# Reshaping a nanobody's interface with an OmpR/PhoB-type domain

The target was an OmpR/PhoB-type domain-containing protein from Enterobacterales: MDKTIFGYYIEPDVYFDINKRMLVNVDKNIRSHSYSPVTLRETMFHLLVYLLENAKGNIISNSDILLNVWDNYGLSSSNQRLWQVMNALKIKLNSVGVTEDFIMRVESKGYYVRENLVNILYTNKKSSFAGNHSDADQVIY

The starting binder was this nanobody: QLQLVESGGGLVQAGGSMRLSCAASRNILLFPRGWHRQAPGKQRELVAKIFLGITDYADSVKGRFTISRDNTKNTVYLQMNSLKVEDTAVYYCAAQDGFSGEDYWGQGTQVTVSS

Folding the sequences together gives this model.
């Protein structure tokens, strides 16, 4: 496999940097700069990545989320903890300009993500941009 | 198909300045973009890159070169100051398609720094 995911672009203007675990509102024009970047803590980061990987156009159950975001990381899980971290995640997403309906709850079934807002960003292992310059130095604003 | 067109190269005296431009045929906001250069007999090297306003530079040009963008014109720039004879090379604009991971290249523009 010659491609890897380096981030996600969430319409209209949000970049999610996987390596830095950071949400950034990016300036499509040089005048847009009203949001501060947000770093996601470990469980919230894993939750967002899991949703972006598995819940685009699909409803993912609470039990699947608890298994893959809590249990598989050796953490105690509960629906109450899921609800708390999910609400905190929605607040962080909204604070960088992501619409409130990006992550949707479906009563008695689980959660999904609005697929049409998500663009997956790839780099190729052989890309000329994969040199000694580090993505860890990307934080600008 | 994406086309990248470099302009702005030429002859300049050492200590001088020059600005290169790279216009893309369409909007490529989500494409990392940058400049590479190749001197005669040397390997092509990454000089500067920019992605979503985040910049990075080769050590040999830090403090002298500045990469920037104008997304309304689909254009990236390389401002080169305090030019040295060793900066003489063909400069290539490049972009990485963020959806496929494939690289696109311009045809190159010659920069010659005379002593």
């Amino acid at each position: 496999m010659d491609k890897t995911i380096f981030g996600y672009y969430i319409e209209p203007d949000v970049y999610f940097d996987i390596n830095k675990r950071m949400l950034v509102n990016v300036d499509k024009n040089i005048r847009s700069h009203s949001y501060s970047p947000v770093t996601l803590r470990e469980t919230m980061f894993h939750l967002l990545v899991y949703l972006l990987e598995n819940a685009k156009g699909n409803i993912i159950s609470n039990s699947d989320i608890l298994l893959n975001v809590w249990d598989n990381y050796g953490l105690s899980s509960s629906n109450q903890r899921l609800w708390q971290v999910m609400n905190a995640l929605k607040i962080k997403l909204n604070s960088v300009g992501v619409t409130e309906d990006f992550i949707m709850r479906v009563e008695s079934k689980g959660y999904y993500v609005r697929e049409n807002l998500v663009n997956i960003l790839y780099t190729n292992k052989k890309s000329s941009f994969a040199g000694n310059h580090s993505d860890a130095d990307q934080v600008i604003y | 198909q994406l086309q990248l067109v470099e302009s702005g190269g030429g002859l300049v005296q050492a200590g001088g300045s020059m600005r290169l431009s790279c216009a893309a045929s369409r909007n490529i906001l989500l494409f990392p973009r940058g400049w590479h250069r190749q001197a005669p007999g040397k390997q092509r090297e990454l000089v500067a890159k920019i992605f979503l306003g985040i910049t990075d530079y080769a050590d040999s040009v830090k403090g002298r070169f500045t990469i920037s963008r104008d997304n309304t014109k689909n254009t990236v720039y390389l401002q080169m100051n305090s030019l040295k004879v060793e900066d003489t090379a063909v400069y290539y604009c490049a972009a990485q398609d963020g959806f496929s991971g494939e690289d696109y290249w311009g045809q190159g523009t010659q920069v010659t720094v005379s002593s």

Numbering runs sequentially along each chain, without an antibody scheme. At the start, the binder's CDR1 and CDR2 loops covered a hydrophobic patch formed by target F6, Y9, Y15, V26 and L121. CDR3 hydrogen-bonded to target Y122 and T123 and, with help from CDR2 and the framework, held the target loop carrying S127, S128 and F129.

All structures and effects on binding here are computed best guesses, and none was measured. Each variant was made from, and compared with, the best design so far, called the template.

## 1. L29Q + P32L

The L29Q + P32L variant was predicted to lose affinity and was dropped. Binder L29 had rested against target K28, and P32 against target F6. The variant could not be placed reliably, so its contacts are unknown and neither change can be blamed alone.

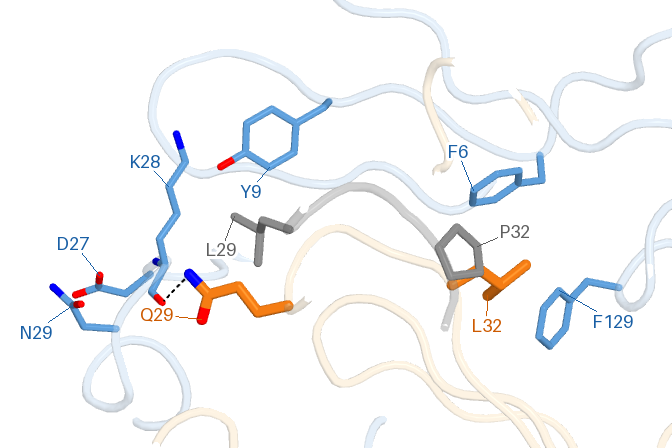
L29Q + P32L near target F6, Y9, K28 and F129, with old side chains gray, new ones orange and target residues blue. Here and below, any dashes link polar atoms that lie close in one sampled model; the discussion ignores those that don't recur across predictions.

## 2. G53S + F99L

Following G53S + F99L, modelled binding was essentially unaltered, and the template stayed. Serine, like glycine, only grazed target I140, while leucine brushed target I120 and Y122 as phenylalanine had. Such light contacts probably left little to lose.

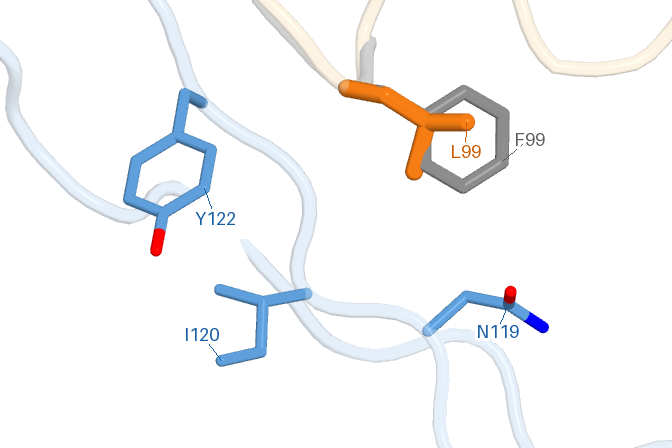
F99L beside target N119, I120 and Y122.

## 3. G53I

The computed effect of G53I was neutral, so it was not kept. Where glycine had skimmed target I140, isoleucine packed against target V24, P37 and I140, and binder I54 reached target D17 and K20. The contacts don't explain why this extra packing brought no benefit.

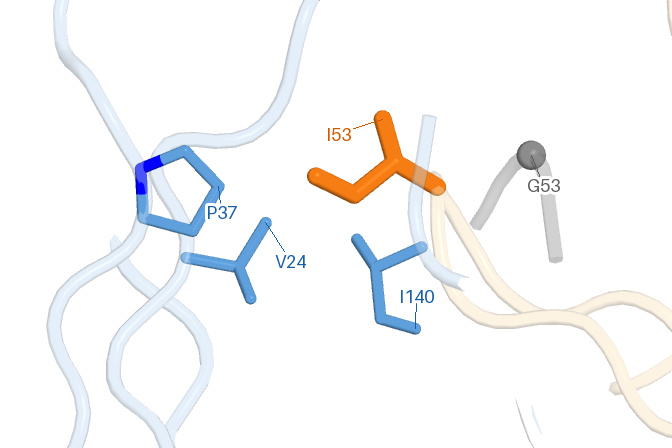
G53I with target V24, P37 and I140.

## 4. I54F + F99I

With I54F + F99I, predicted engagement of the target intensified, and this variant became the template. Binder I54 had hardly reached target Q138, whereas F54 settled against target V26. Position 99 remained peripheral. Binder L30 also gained target N119, and binder L46 gained target F129. An aromatic ring beside the hydrophobic patch is a plausible cause, though the changes were not separated.

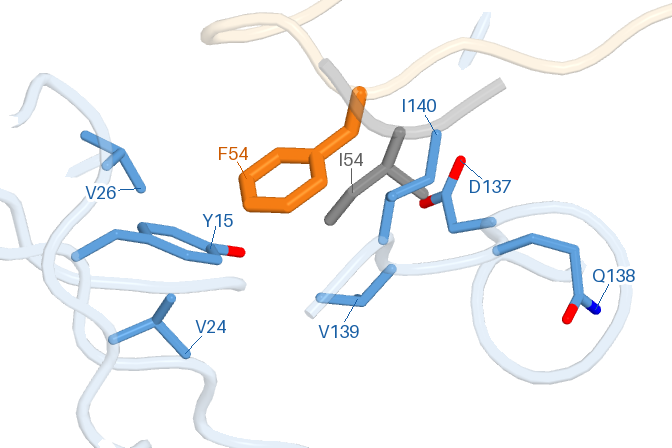
I54F among target Y15, V24, V26 and D137 to I140.

## 5. F54E

The F54E variant was expected to bind less tightly than the template and was set aside. Glutamate traded the packing against target V26 for a salt bridge with target K20. The binder shifted, its L30 leaving target N119 and L121 and its L52 leaving target Y9. The charge pair apparently could not repay the lost packing.

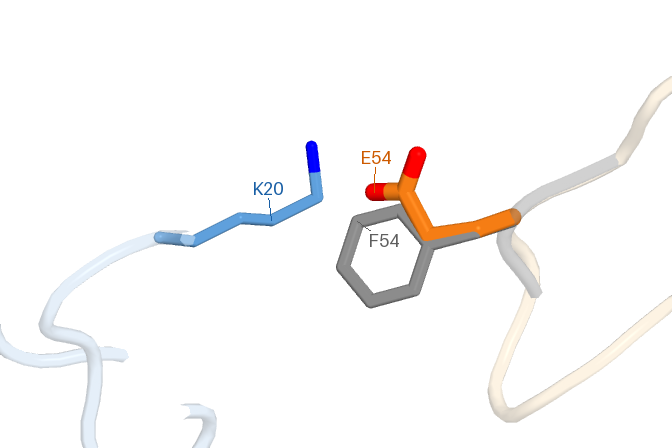
F54E and target K20, with the old binder laid onto the new pose.

## 6. R33M

Next to the template, the R33M variant was predicted to bind better, and it was carried forward. Both side chains only skimmed target F129, so direct contacts don't explain the gain. Elsewhere, binder D56 gained packing and a hydrogen bond at target S134, while binder L46 and F54 lost target F129 and V26, respectively.

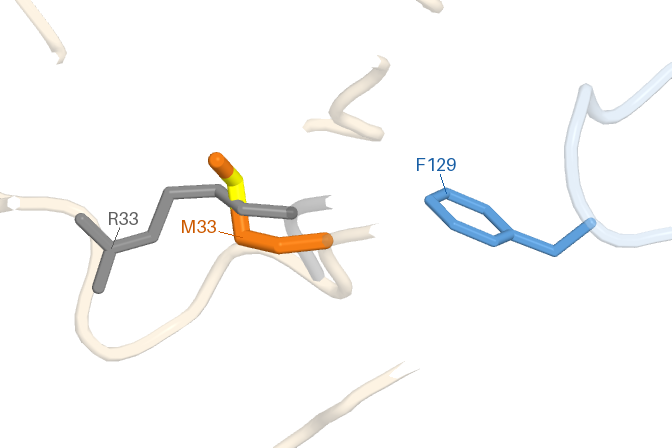
R33M beside target F129.

## 7. M33Q

The M33Q variant lost predicted affinity, so methionine stayed. Glutamine had the same glancing contact with target F129. Since methionine beat both a charged and a neutral polar residue, this position may prefer a nonpolar side chain, for reasons the contacts don't show.

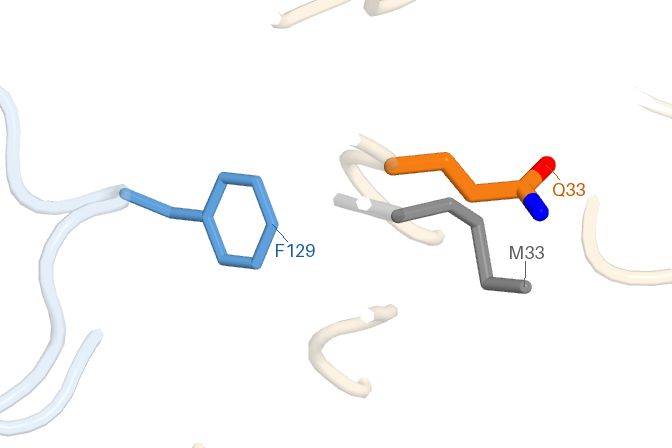
M33Q beside target F129.

## 8. L30T + F54R

Following L30T + F54R, computed binding was sharply reduced, and both changes were discarded. In the template, L30 lay against target Y9, N119 and L121, and F54 against target Y15, V24, Q138 and V139. No dependable pose emerged for the variant. A short polar residue and a charged one probably suit these largely nonpolar surfaces poorly.

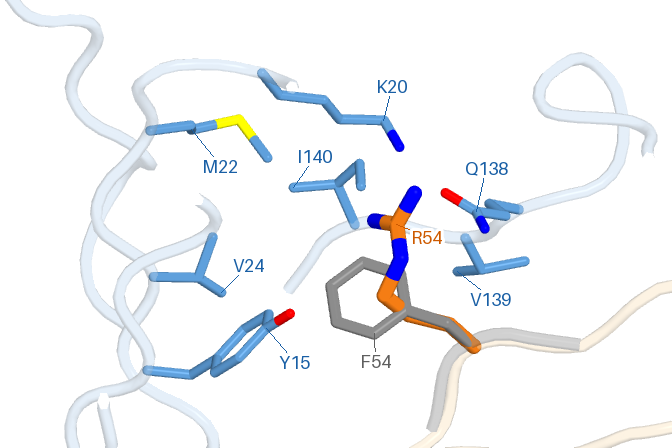
F54R near target Y15, V24, Q138 and V139, with the variant laid onto the earlier design's pose.

## 9. L30K + D103E

The predicted effect of L30K + D103E was strongly negative, leaving the template in place. Lysine kept target Y9 and formed a salt bridge with target E11, but gave up target N119 and L121. Glutamate kept aspartate's hydrogen bond to the target S128 backbone, added bonds to target S127 and S128, and touched target F129. The lost leucine packing looks the likelier cause, although it was not isolated.

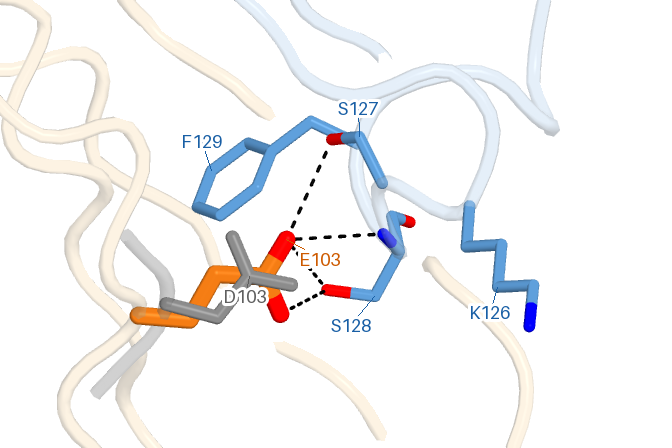
D103E with target K126, S127, S128 and F129.

## 10. I99A

With I99A, modelled engagement persisted about unchanged, and the template kept isoleucine. Both residues made only faint contact around target I120 and Y122, suggesting that bulk matters little here. Binder F54 regained target V26, while binder D56 lost its bond to the target S134 backbone.

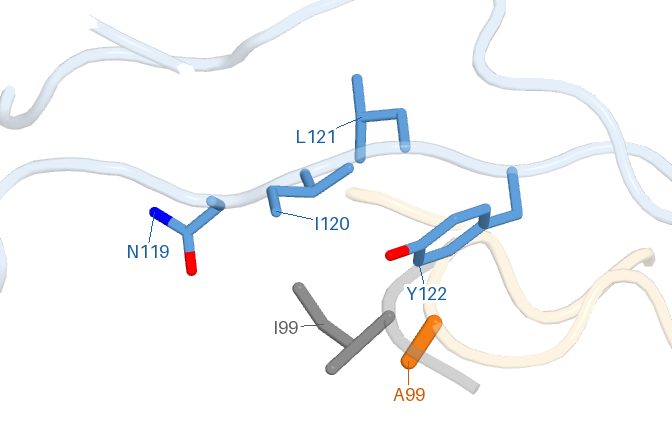
I99A alongside target N119 to Y122.

## 11. S100Q

The S100Q variant was computed to bind less tightly and was not retained. Serine had just brushed target K3, and glutamine hydrogen-bonded to it through its own backbone, a bond that needs no longer side chain. Binder D56 meanwhile lost its hold on target S134, which may have outweighed that gain.

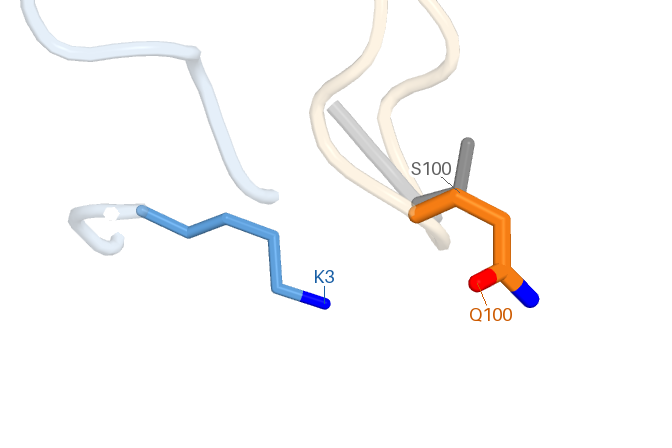
S100Q next to target K3.

## 12. F54V + D103L

Compared with the template, F54V + D103L was predicted to bind worse and was rejected. The pose moved, with valine keeping target Y15 and V24 but exchanging target Q138 and V139 for K20 and M22. Leucine, whose side chain cannot hydrogen-bond, left target S127 and S128 for Q138 and I140. Binder L30 also lost target N119 and L121. Either change could have driven the rearrangement.

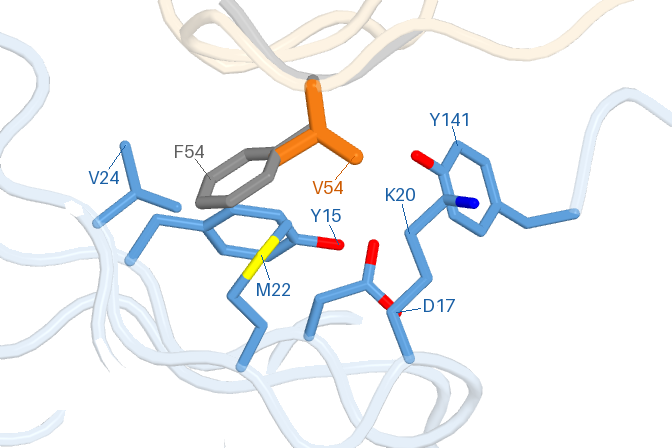
F54V near target Y15, K20, M22 and V24, with the old binder laid onto the new pose.

## 13. G53I + D56R

The G53I + D56R variant gained predicted affinity and became the template. Glycine had scarcely met target V139, but isoleucine packed against target V26 and V139 to Y141, pairing backbone to backbone with target I140. Arginine exchanged aspartate's contacts with target S134 for salt bridges to target D135 and D137. Some packing was lost elsewhere, including binder H36 against target S128.

A positive charge should suit this acidic stretch better than a negative one. G53I alone had been neutral on an earlier template, which suggests that arginine, or the combination, made the difference.

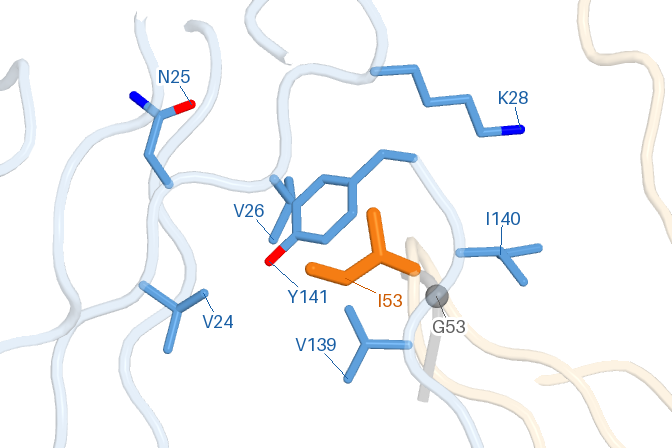
G53I with target V26, V139, I140 and Y141.

## 14. L30M + D97L

After L30M + D97L, predicted binding fell steeply, and the template stood. Binder L30 had nestled against target Y9, N119 and L121, while D97 only grazed target Y122. The variant had no trustworthy pose. Methionine is also hydrophobic, so leucine's shape may matter, but removing the aspartate could equally have disturbed CDR3.

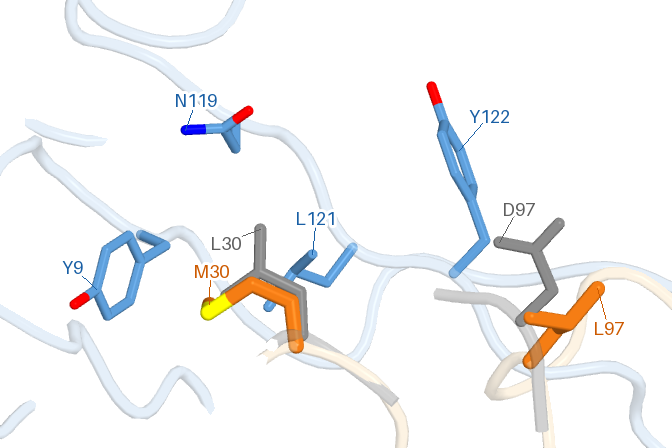
L30M + D97L near target Y9, N119, L121 and Y122, with the variant laid onto the earlier design's pose.

## 15. P32Q + D103E

The modelled effect of P32Q + D103E was positive, and both changes were kept. Proline had lain against target F6 and H133. Glutamine packed against target F129 and H133 and hydrogen-bonded to the histidine, which proline's side chain cannot do. Glutamate preserved aspartate's bonds to target S127 and S128 and added packing against the latter.

Binder H36, L46 and Y57 also gained contact with target S128, F129 and D137, respectively. Neither change earns sole credit, but glutamate's presence here points further toward L30K as the problem in variant 9.

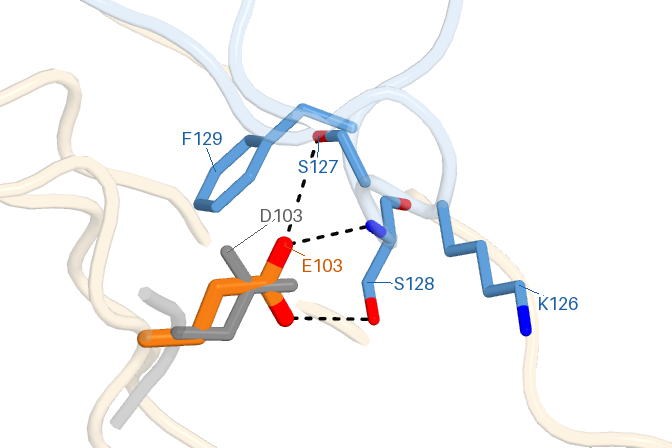
D103E against target K126 to F129.

## 16. F51N

With F51N, predicted engagement waned dramatically, and phenylalanine was retained. Its ring had packed among target F6, Y15 and H133, whereas asparagine merely brushed target F6 and I140. Binder Q32 also lost target H133. New contacts elsewhere did not compensate, suggesting that the ring anchors this aromatic cluster.

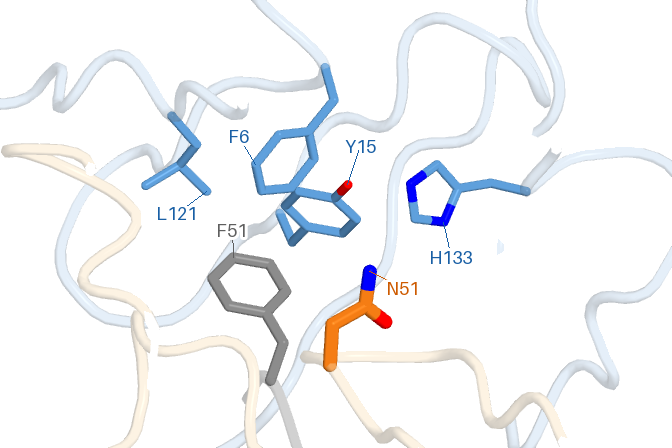
F51N among target F6, Y15, L121 and H133.

## The resulting design

Variant 15 was the best overall, with a confidently modelled interface and far better predicted binding than the start. It carried P32Q + R33M + G53I + I54F + D56R + F99I + D103E.

Its sequence was: QLQLVESGGGLVQAGGSMRLSCAASRNILLFQMGWHRQAPGKQRELVAKIFLIFTRYADSVKGRFTISRDNTKNTVYLQMNSLKVEDTAVYYCAAQDGISGEEYWGQGTQVTVSS

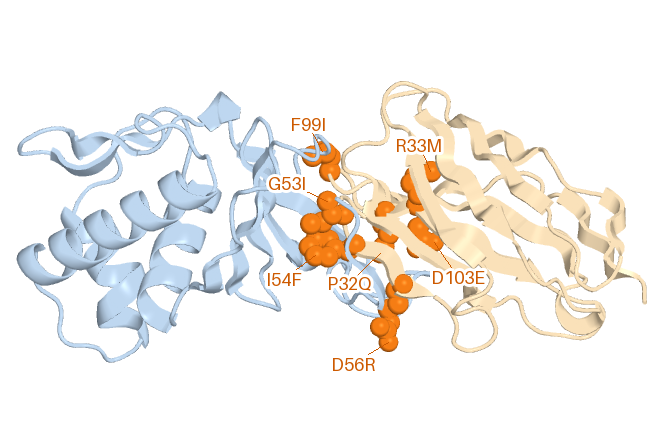
The whole final complex, with the target pale blue, the binder pale orange and side chains that differ from the start as orange spheres.

## What this target wants

The predictions favor hydrophobic cover for the target's nonpolar patch. That means binder F51 against target F6 and Y15, binder L30 against target Y9 and L121, and an aromatic residue at binder position 54 near target Y15. The evidence for F51 is direct, while L30 was only changed in pairs, each much worse.

Around the target's loop and tail, they favor polar partners. Glutamate or aspartate at binder position 103 bonds to target S127 and S128, and binder Q32 bonds to target H133. Binder R56 faces target D135 and D137, accompanied by I53 packing against target V139 and I140. Methionine was preferred at binder position 33, while position 99 tolerated several nonpolar residues.

They argue against charge at binder positions 30 and 54, a small polar residue at 51, and glutamine at 33 or 100. New salt bridges did not rescue predicted binding when L30 lost its packing against the target.